Biochemist: The target is a BON domain protein from Alienimonas, possibly just one domain of it: MAAAAFLLDRPHANLAQDLHRRASGALASSSHFRTQPVFCTVENTDEGDAVVLSGAVPSWHHKQLAQQAVMGALGRSGAFVRNRLTVAAR

The starting binder is a nanobody, numbered sequentially along its chain: QVQLVESGGGLVQAGGSLRLSCAASGRSINFPNMGWFRQAPGKERDIVAAIIIEGSWTYYADSVKGRFTISRDNAKNTVYLQMNSLKPEDTAVYYCNAPQWVKSKDDTPISWGQGTQVTVSS

Modelled complex:
């Protein structure tokens, strides 16, 4: 019981690290994004913690894939994805 | 653990040039994807330019295309943003970030630095 309460009191920096690690890992595990200028960062916003996707992808399909991969990785974290990727055909 | 430090900002007249630098402090880590971002007062932080390690892809926001050039010096592990033909609307704090690295579960993600102020007077 005390251990569970202690875990619920994690520092804010550790939560941001965890969100970023999950999002980065999901993008890194995809061949679509290892060589594309896709960036993810964690920001605290008025609506809660956001994983912000920035940069460019070659198609709308890639934009959706990046968002889906990151959303899946976030699970029950309470964070959301803010997808600011632009679609820029090469 | 690893911090990116922006430098090279300043006050410049419209039409002028500045070169920003983004260097890692602490232990050196290769950054396969690097980006420059900017945030003007009252606005969100937006991507300006990006480069990837394989060299086949660079990205520029439409508002800077043809005026800004991103480049990388692998020997110095430093990324640059050459800003030419500066306009008052380029006034912002400029940040760099390299969010797609994970070497181990103990690595700390790179957070945003303090940035470097660029002010373009008319």
């Amino acid at each position: 019981m005390a251990a569970a309460a202690f875990l619920l009191d994690r520092p804010h920096a550790n939560l941001a690290q965890d969100l970023h690690r999950r999002a980065s890992g999901a993008l890194a595990s995809s061949s679509h994004f290892r060589t594309q200028p896709v960036f993810c960062t964690v920001e605290n916003t008025d609506e809660g913690d956001a994983v912000v996707l920035s940069g460019a992808v070659p198609s709308w399909h890639h934009k959706q894939l990046a968002q889906q991969a990151v959303m899946g990785a976030l699970g029950r974290s309470g964070a959301f994805v803010r997808n600011r990727l632009t679609v820029a055909a090469r | 653990q690893v911090q990116l430090v922006e430098s090279g900002g300043g006050l410049v007249q419209a039409g002028g040039s500045l070169r920003l630098s983004c260097a890692a402090s602490g232990r050196s880590i290769n950054f396969p994807n690097m980006g420059w971002f900017r945030q003007a007062p009252g606005k969100e932080r937006d991507i300006v330019a990006a480069i990837i390690i394989e060299g086949s892809w660079t990205y520029y926001a439409d508002s800077v295309k043809g005026r800004f050039t991103i480049s990388r010096d692998n020997a110095k592990n430093t990324v640059y943003l050459q800003m030419n033909s500066l306009k008052p609307e380029d006034t912002a704090v400029y940040y760099c970030n390299a969010p797609q690295w994970v070497k181990s579960k103990d690595d700390t993600p790179i957070s945003w630095g303090q940035g470097t102020q660029v002010t373009v007077s008319s």

What does the site look like?

Structural biologist: It spans a target helix bearing His20, Ser24 and Ala28, a loop from Phe33 to Pro37, a strand from Val38 to Val42, and nearby Gly55 and Ala56. Every structure here is predicted, and every outcome is computed from those models rather than measured. The starting nanobody has no reliable pose.

Biochemist: What does Ala50Glu do in the binder's CDR2?

Structural biologist: It is predicted to impair binding. A methyl group becomes a charged side chain, but neither version docks convincingly, so no contact explains it.

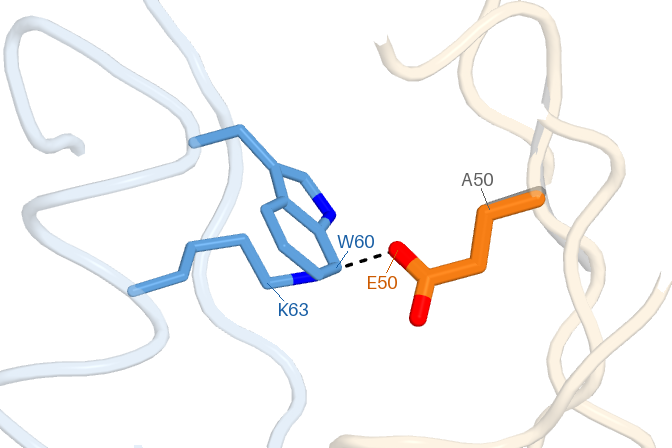
Ala50Glu near target Trp60 and Lys63, with the old binder laid onto the new pose (old side chain gray, new orange, target blue). Only one of the repeated predictions is pictured each time, with dashes for its possible hydrogen bonds; the text counts only contacts that most of the models share.

Biochemist: And Tyr59Asn in CDR2 with Asp107Tyr in CDR3?

Structural biologist: Predicted affinity decreases. One loop loses a ring and the other trades a charge for one, with the pose still uncertain.

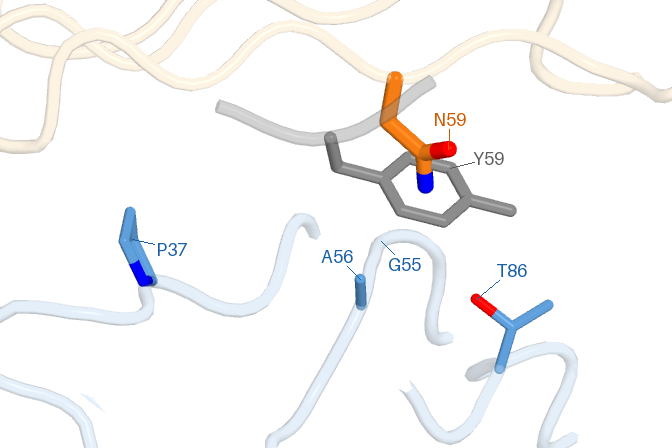
Tyr59Asn with target Pro37, Gly55, Ala56 and Thr86.

Biochemist: What about Tyr59Leu with Pro109Ile in CDR3?

Structural biologist: That mutant is inferior by the score. Two aliphatic side chains bring no dependable binding mode.

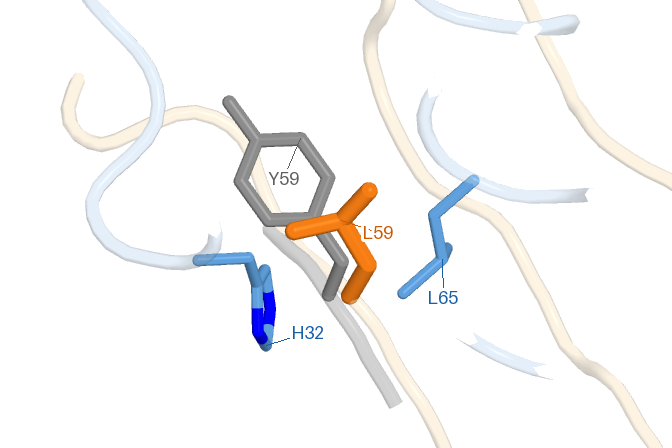
Tyr59Leu near target His32 and Leu65, with the old binder laid onto the new pose.

Biochemist: Ile52Asn and Ser56Tyr, both in CDR2?

Structural biologist: Together they are expected to hurt. One position turns polar and the other aromatic, but there are no trustworthy contacts to compare.

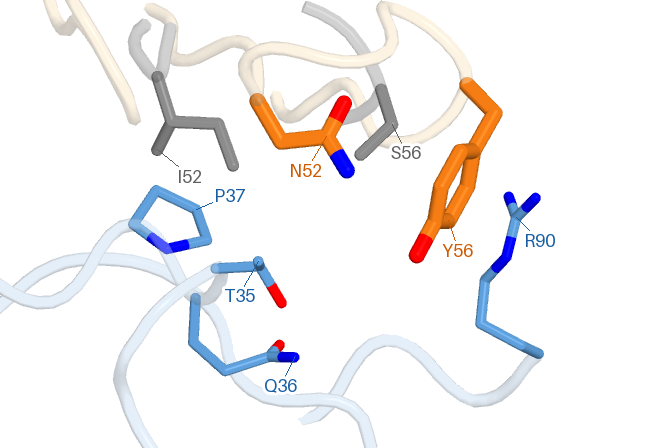
Ile52Asn and Ser56Tyr with target Thr35, Gln36, Pro37 and Arg90.

Biochemist: How does Glu54Tyr in CDR2 fare with Pro109Asn?

Structural biologist: The pair is predicted to diminish binding. It removes a charge and a rigid proline, and docking remains unresolved.

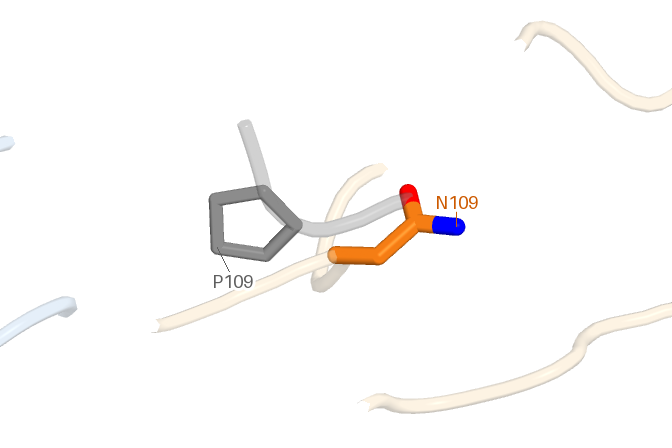
Pro109Asn, with the old binder laid onto the new pose and no target residue close enough to draw.

Biochemist: And Pro99Glu in CDR3?

Structural biologist: Predicted affinity increases greatly, and a defined pose appears. Glu99 hydrogen-bonds to target His20 and the Cys40 backbone, and lies against Phe39. It probably ties helix and strand together through polar groups that proline's side chain lacks, though freeing the loop's backbone could also matter. This mutant becomes the parent sequence.

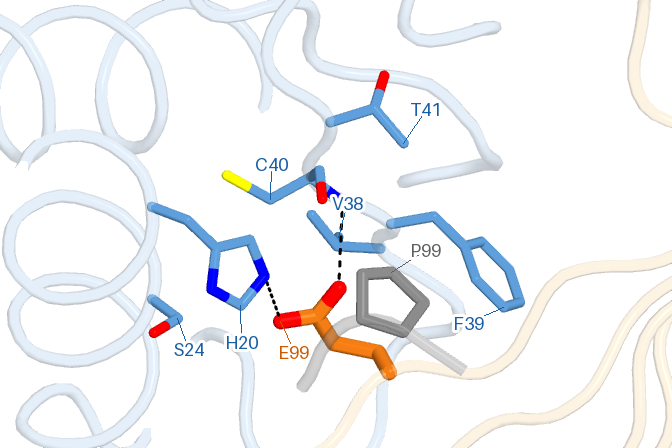
Pro99Glu with target His20, Ser24, Phe39 and Cys40.

Biochemist: What happens with Met34Ala in CDR1 and Ile110Ala in CDR3?

Structural biologist: They are predicted to improve binding, and both are kept. Binder residue 34 only grazes target Phe39 either way. Ile110 brushed target Thr41, whereas Ala110 rests on His20 and forms a backbone-to-backbone hydrogen bond with Val42. A smaller side chain may let the loop approach the strand, but the two mutations share the credit. The binder does give up Glu99's bond to His20, Trp101's packing on Ser24 and Asp107's backbone hydrogen bond with Gln17.

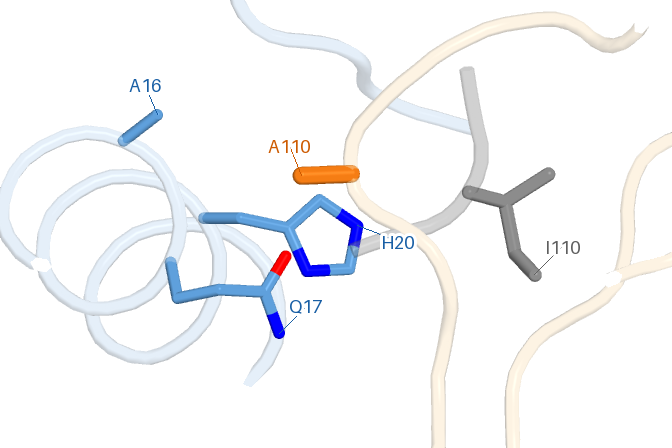
Ile110Ala with target Ala16, Gln17 and His20.

Biochemist: What of Ala50Met with Lys105Leu in CDR3?

Structural biologist: They are expected to hurt badly, and the pose becomes unreliable. Ala50 sat against target Phe39, while Lys105 had no lasting contact. Crowding by methionine is plausible, although the mutations are not separated.

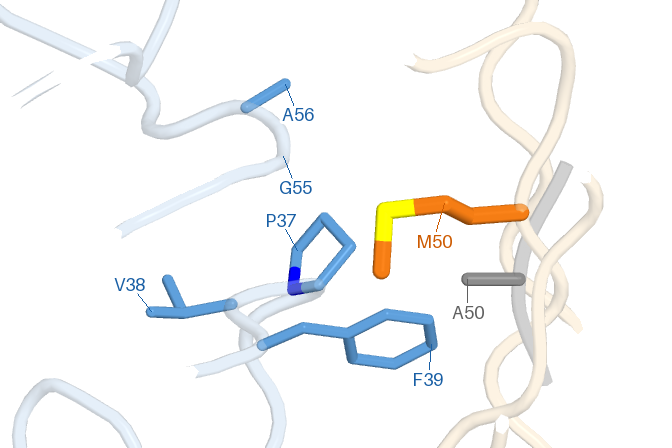
Ala50Met with target Pro37, Val38 and Phe39.

Biochemist: Tyr59Glu with Trp101Phe in CDR3?

Structural biologist: This mutant is far inferior by the score and no longer docks clearly. Tyr59 covered target Pro37 and Ala56, and Trp101 lay against Ala28 and Arg34. A charge on the first patch or a smaller ring on the second could be responsible.

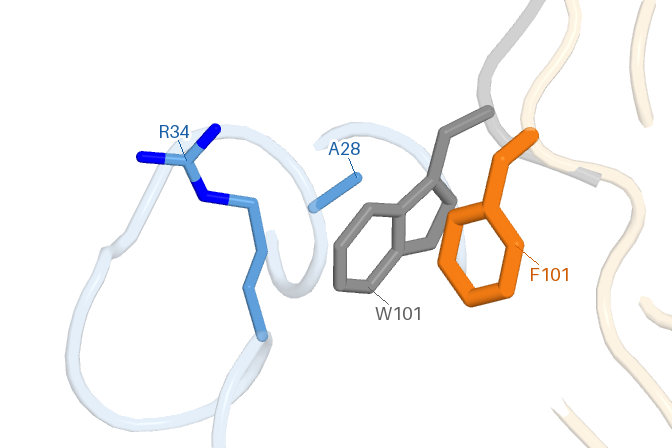
Trp101Phe near target Ala28 and Arg34, with the mutant laid onto the earlier pose.

Biochemist: And Asn33Trp in CDR1 with Tyr59Val?

Structural biologist: Predicted affinity decreases sharply, leaving no credible pose. Asn33 only skimmed target Arg34 and Phe39. Tryptophan may not fit there, and valine may be too short to replace Tyr59 on Pro37 and Ala56.

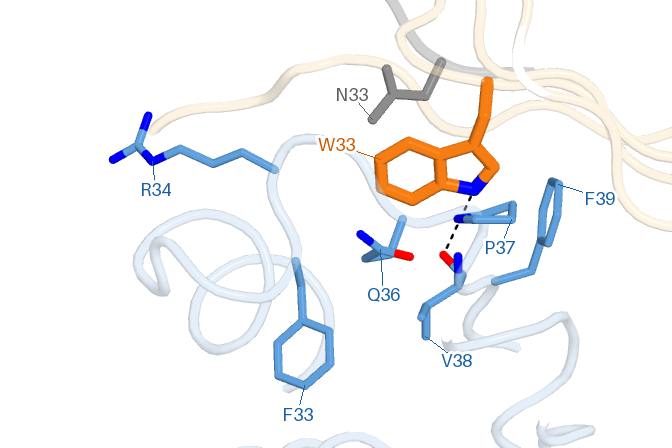
Asn33Trp with target Arg34, Gln36, Pro37 and Phe39.

Biochemist: What does Asn33Leu do alone?

Structural biologist: It is predicted to diminish binding. Leucine packs against target Pro37 and Phe39, more contact than asparagine made, and Glu99 regains its bond to His20. However, binder Ile52 comes off Pro37, so the new packing may displace a useful neighbour.

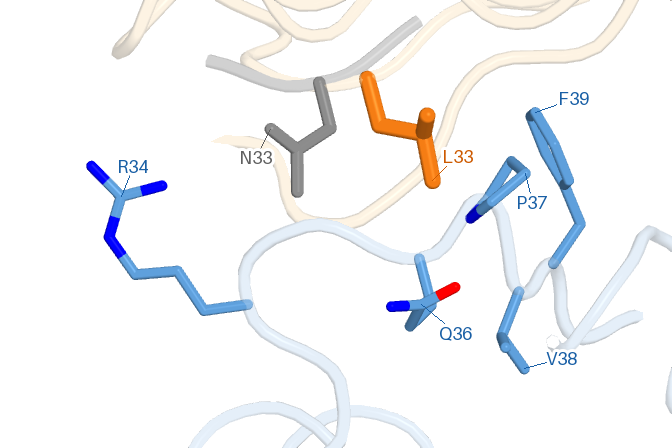
Asn33Leu with target Arg34, Pro37 and Phe39.

Biochemist: How about Ala98His in CDR3?

Structural biologist: It is inferior by the score. Histidine, like alanine, only brushes target Phe39, and binder Trp57 loses its packing on Pro37. The extra bulk seems to unsettle the fit without adding anything.

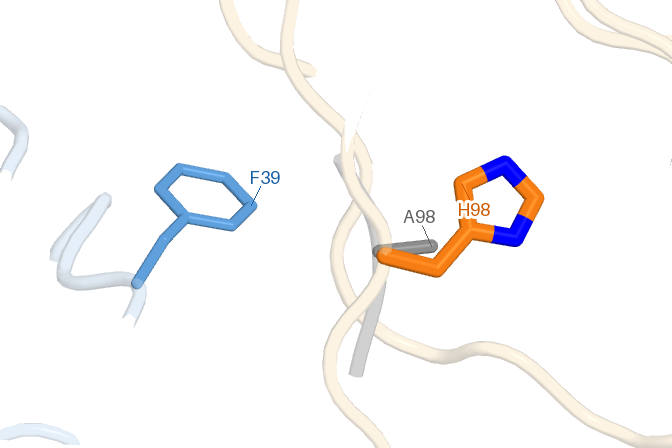
Ala98His with target Phe39.

Biochemist: Asn33Glu with Lys105Arg?

Structural biologist: They are predicted to impair binding severely, with no dependable pose. Lys105Arg preserves the charge at a position with no regular contact, so I suspect Glu33. Its carboxylate may be repelled by backbone carbonyls in the target loop, but that is an inference.

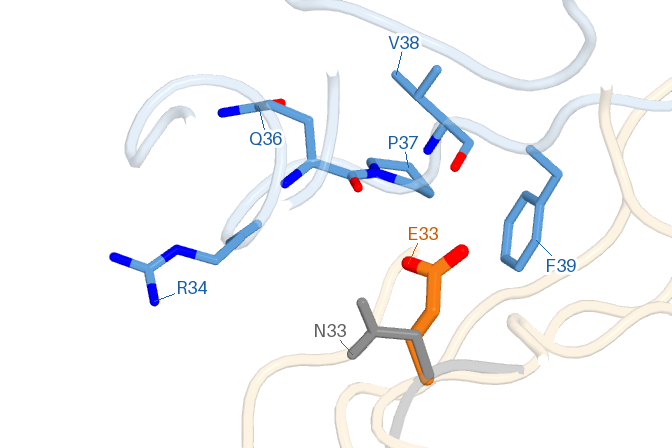
Asn33Glu near target Arg34, Gln36 and Phe39, with the mutant laid onto the earlier pose.

Biochemist: What about Tyr59Gly by itself?

Structural biologist: Predicted affinity decreases steeply, and the docking becomes uncertain. Glycine removes the ring that covered target Pro37 and Ala56, and also loosens the backbone. This isolates the value of Tyr59, and fits the losses in every paired mutant that replaced it.

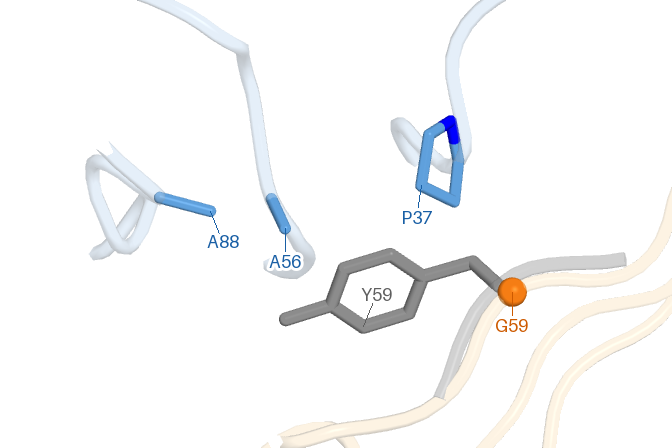
Tyr59Gly near target Pro37, Ala56 and Ala88, with the mutant laid onto the earlier pose.

Biochemist: And Asn33Lys with Trp57Ile in CDR2?

Structural biologist: The pair is predicted to boost binding, and joins the parent sequence. Where asparagine made only glancing contact, Lys33 packs along target Phe39 and hydrogen-bonds to the backbone of Phe33 and Gln36. Lysine offers a slim hydrocarbon chain ending in a charged hydrogen-bond donor, which tryptophan, leucine and glutamate do not. Trp57 bonded to the target Thr35 backbone and lay on Pro37, while Ile57 simply rests on Thr35.

Elsewhere, binder Glu54 gains a salt bridge to Arg34, Gln100 meets Ser24 and Val102 meets Ala28, though Trp112 loses its hydrogen bond to Thr41. Neither mutation can be credited alone.

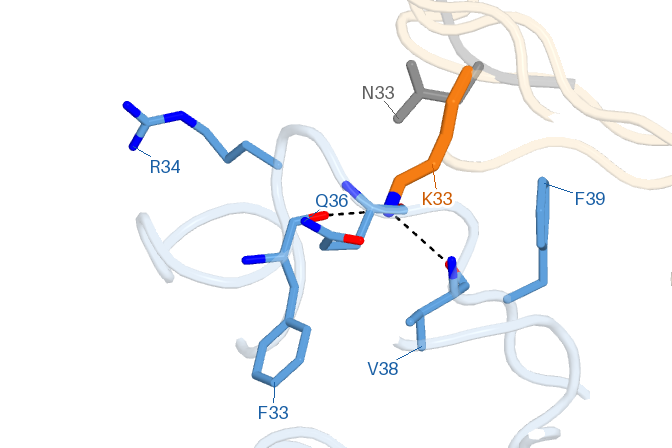
Asn33Lys with target Phe33, Arg34, Gln36 and Phe39.

Biochemist: What does Ala98Asn do?

Structural biologist: It is expected to hurt. Alanine grazed target Phe39, but asparagine finds no consistent partner. Next door, Glu99 loses its packing on Phe39 and its hydrogen bonds to Ser24 and the Cys40 backbone. That probably outweighs the new contacts of binder Trp101 with Gln17 and Pro109 with Ala16. As with histidine, a larger residue here appears to disturb other contacts.

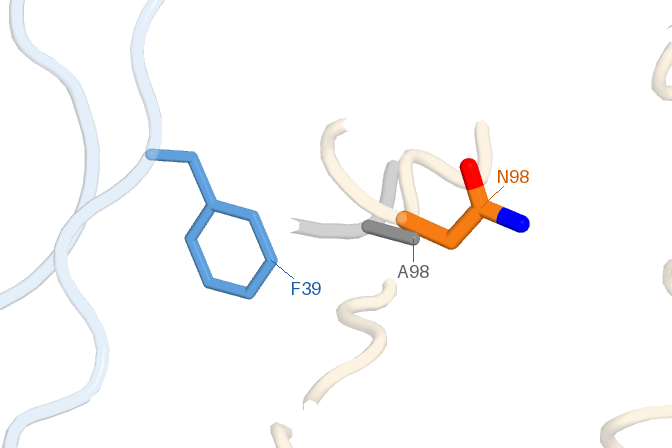
Ala98Asn with target Phe39.

Biochemist: And Asn97Trp in CDR3?

Structural biologist: It is predicted to diminish binding greatly. Asparagine lightly touched target Phe39, Cys40 and Thr41. Tryptophan packs against Phe39 and Thr41, but the pose shifts. Binder Phe37 moves from Phe39 to Thr41, and Lys33 loses both bonds to the target backbone. Binder Glu44 gains a salt bridge to Arg82, apparently too little to compensate.

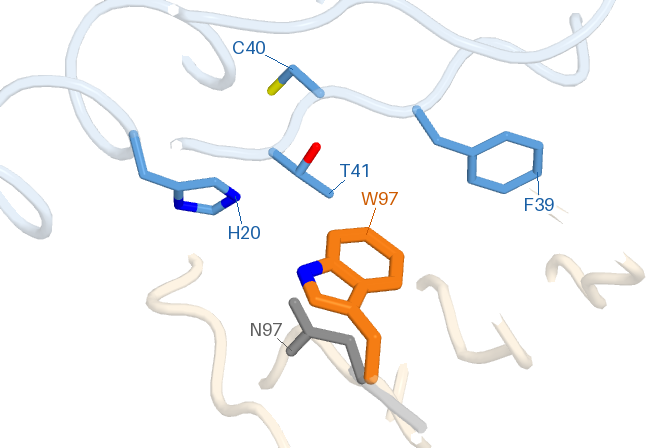
Asn97Trp near target Phe39, Cys40 and Thr41, with the old binder laid onto the new pose.

Biochemist: Which sequence is best overall?

Structural biologist: The one carrying Asn33Lys, Met34Ala, Trp57Ile, Pro99Glu and Ile110Ala. It is far superior to the start by the score, and its interface is confidently predicted: QVQLVESGGGLVQAGGSLRLSCAASGRSINFPKAGWFRQAPGKERDIVAAIIIEGSITYYADSVKGRFTISRDNAKNTVYLQMNSLKPEDTAVYYCNAEQWVKSKDDTPASWGQGTQVTVSS

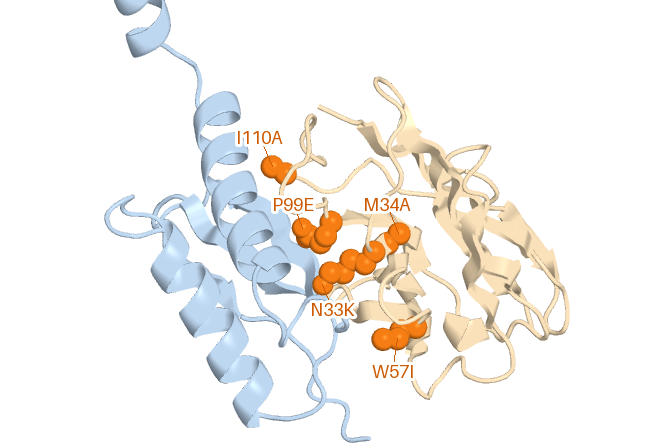
The final complex, with the target pale blue, the binder pale orange and the mutated side chains as orange spheres.

Biochemist: So what does this target want from a binder?

Structural biologist: The predictions favor enclosing target Phe39, using binder Lys33, Phe37, Ala50 and Glu99, while bonding to the backbone nearby. Glutamate at binder position 99, reaching Ser24 and Cys40, is the clearest single gain. An aromatic ring at 59, covering Pro37, Ala56 and Ala88, is also well supported.

With less certainty, because they arrived in pairs, the predictions favor lysine at 33 for the target loop's backbone and alanine at 110 beside His20 and Val42, along with Ala34 and Ile57. Salt bridges from binder Glu54 to Arg34 and Asp107 to Arg21 add to the modelled interface.

They disfavor replacing Tyr59, putting leucine at 33, and adding bulk at 97 or 98. Larger residues at 50, and tryptophan or glutamate at 33, look risky too. Around Phe39, extra packing is not expected to pay when it displaces existing contacts.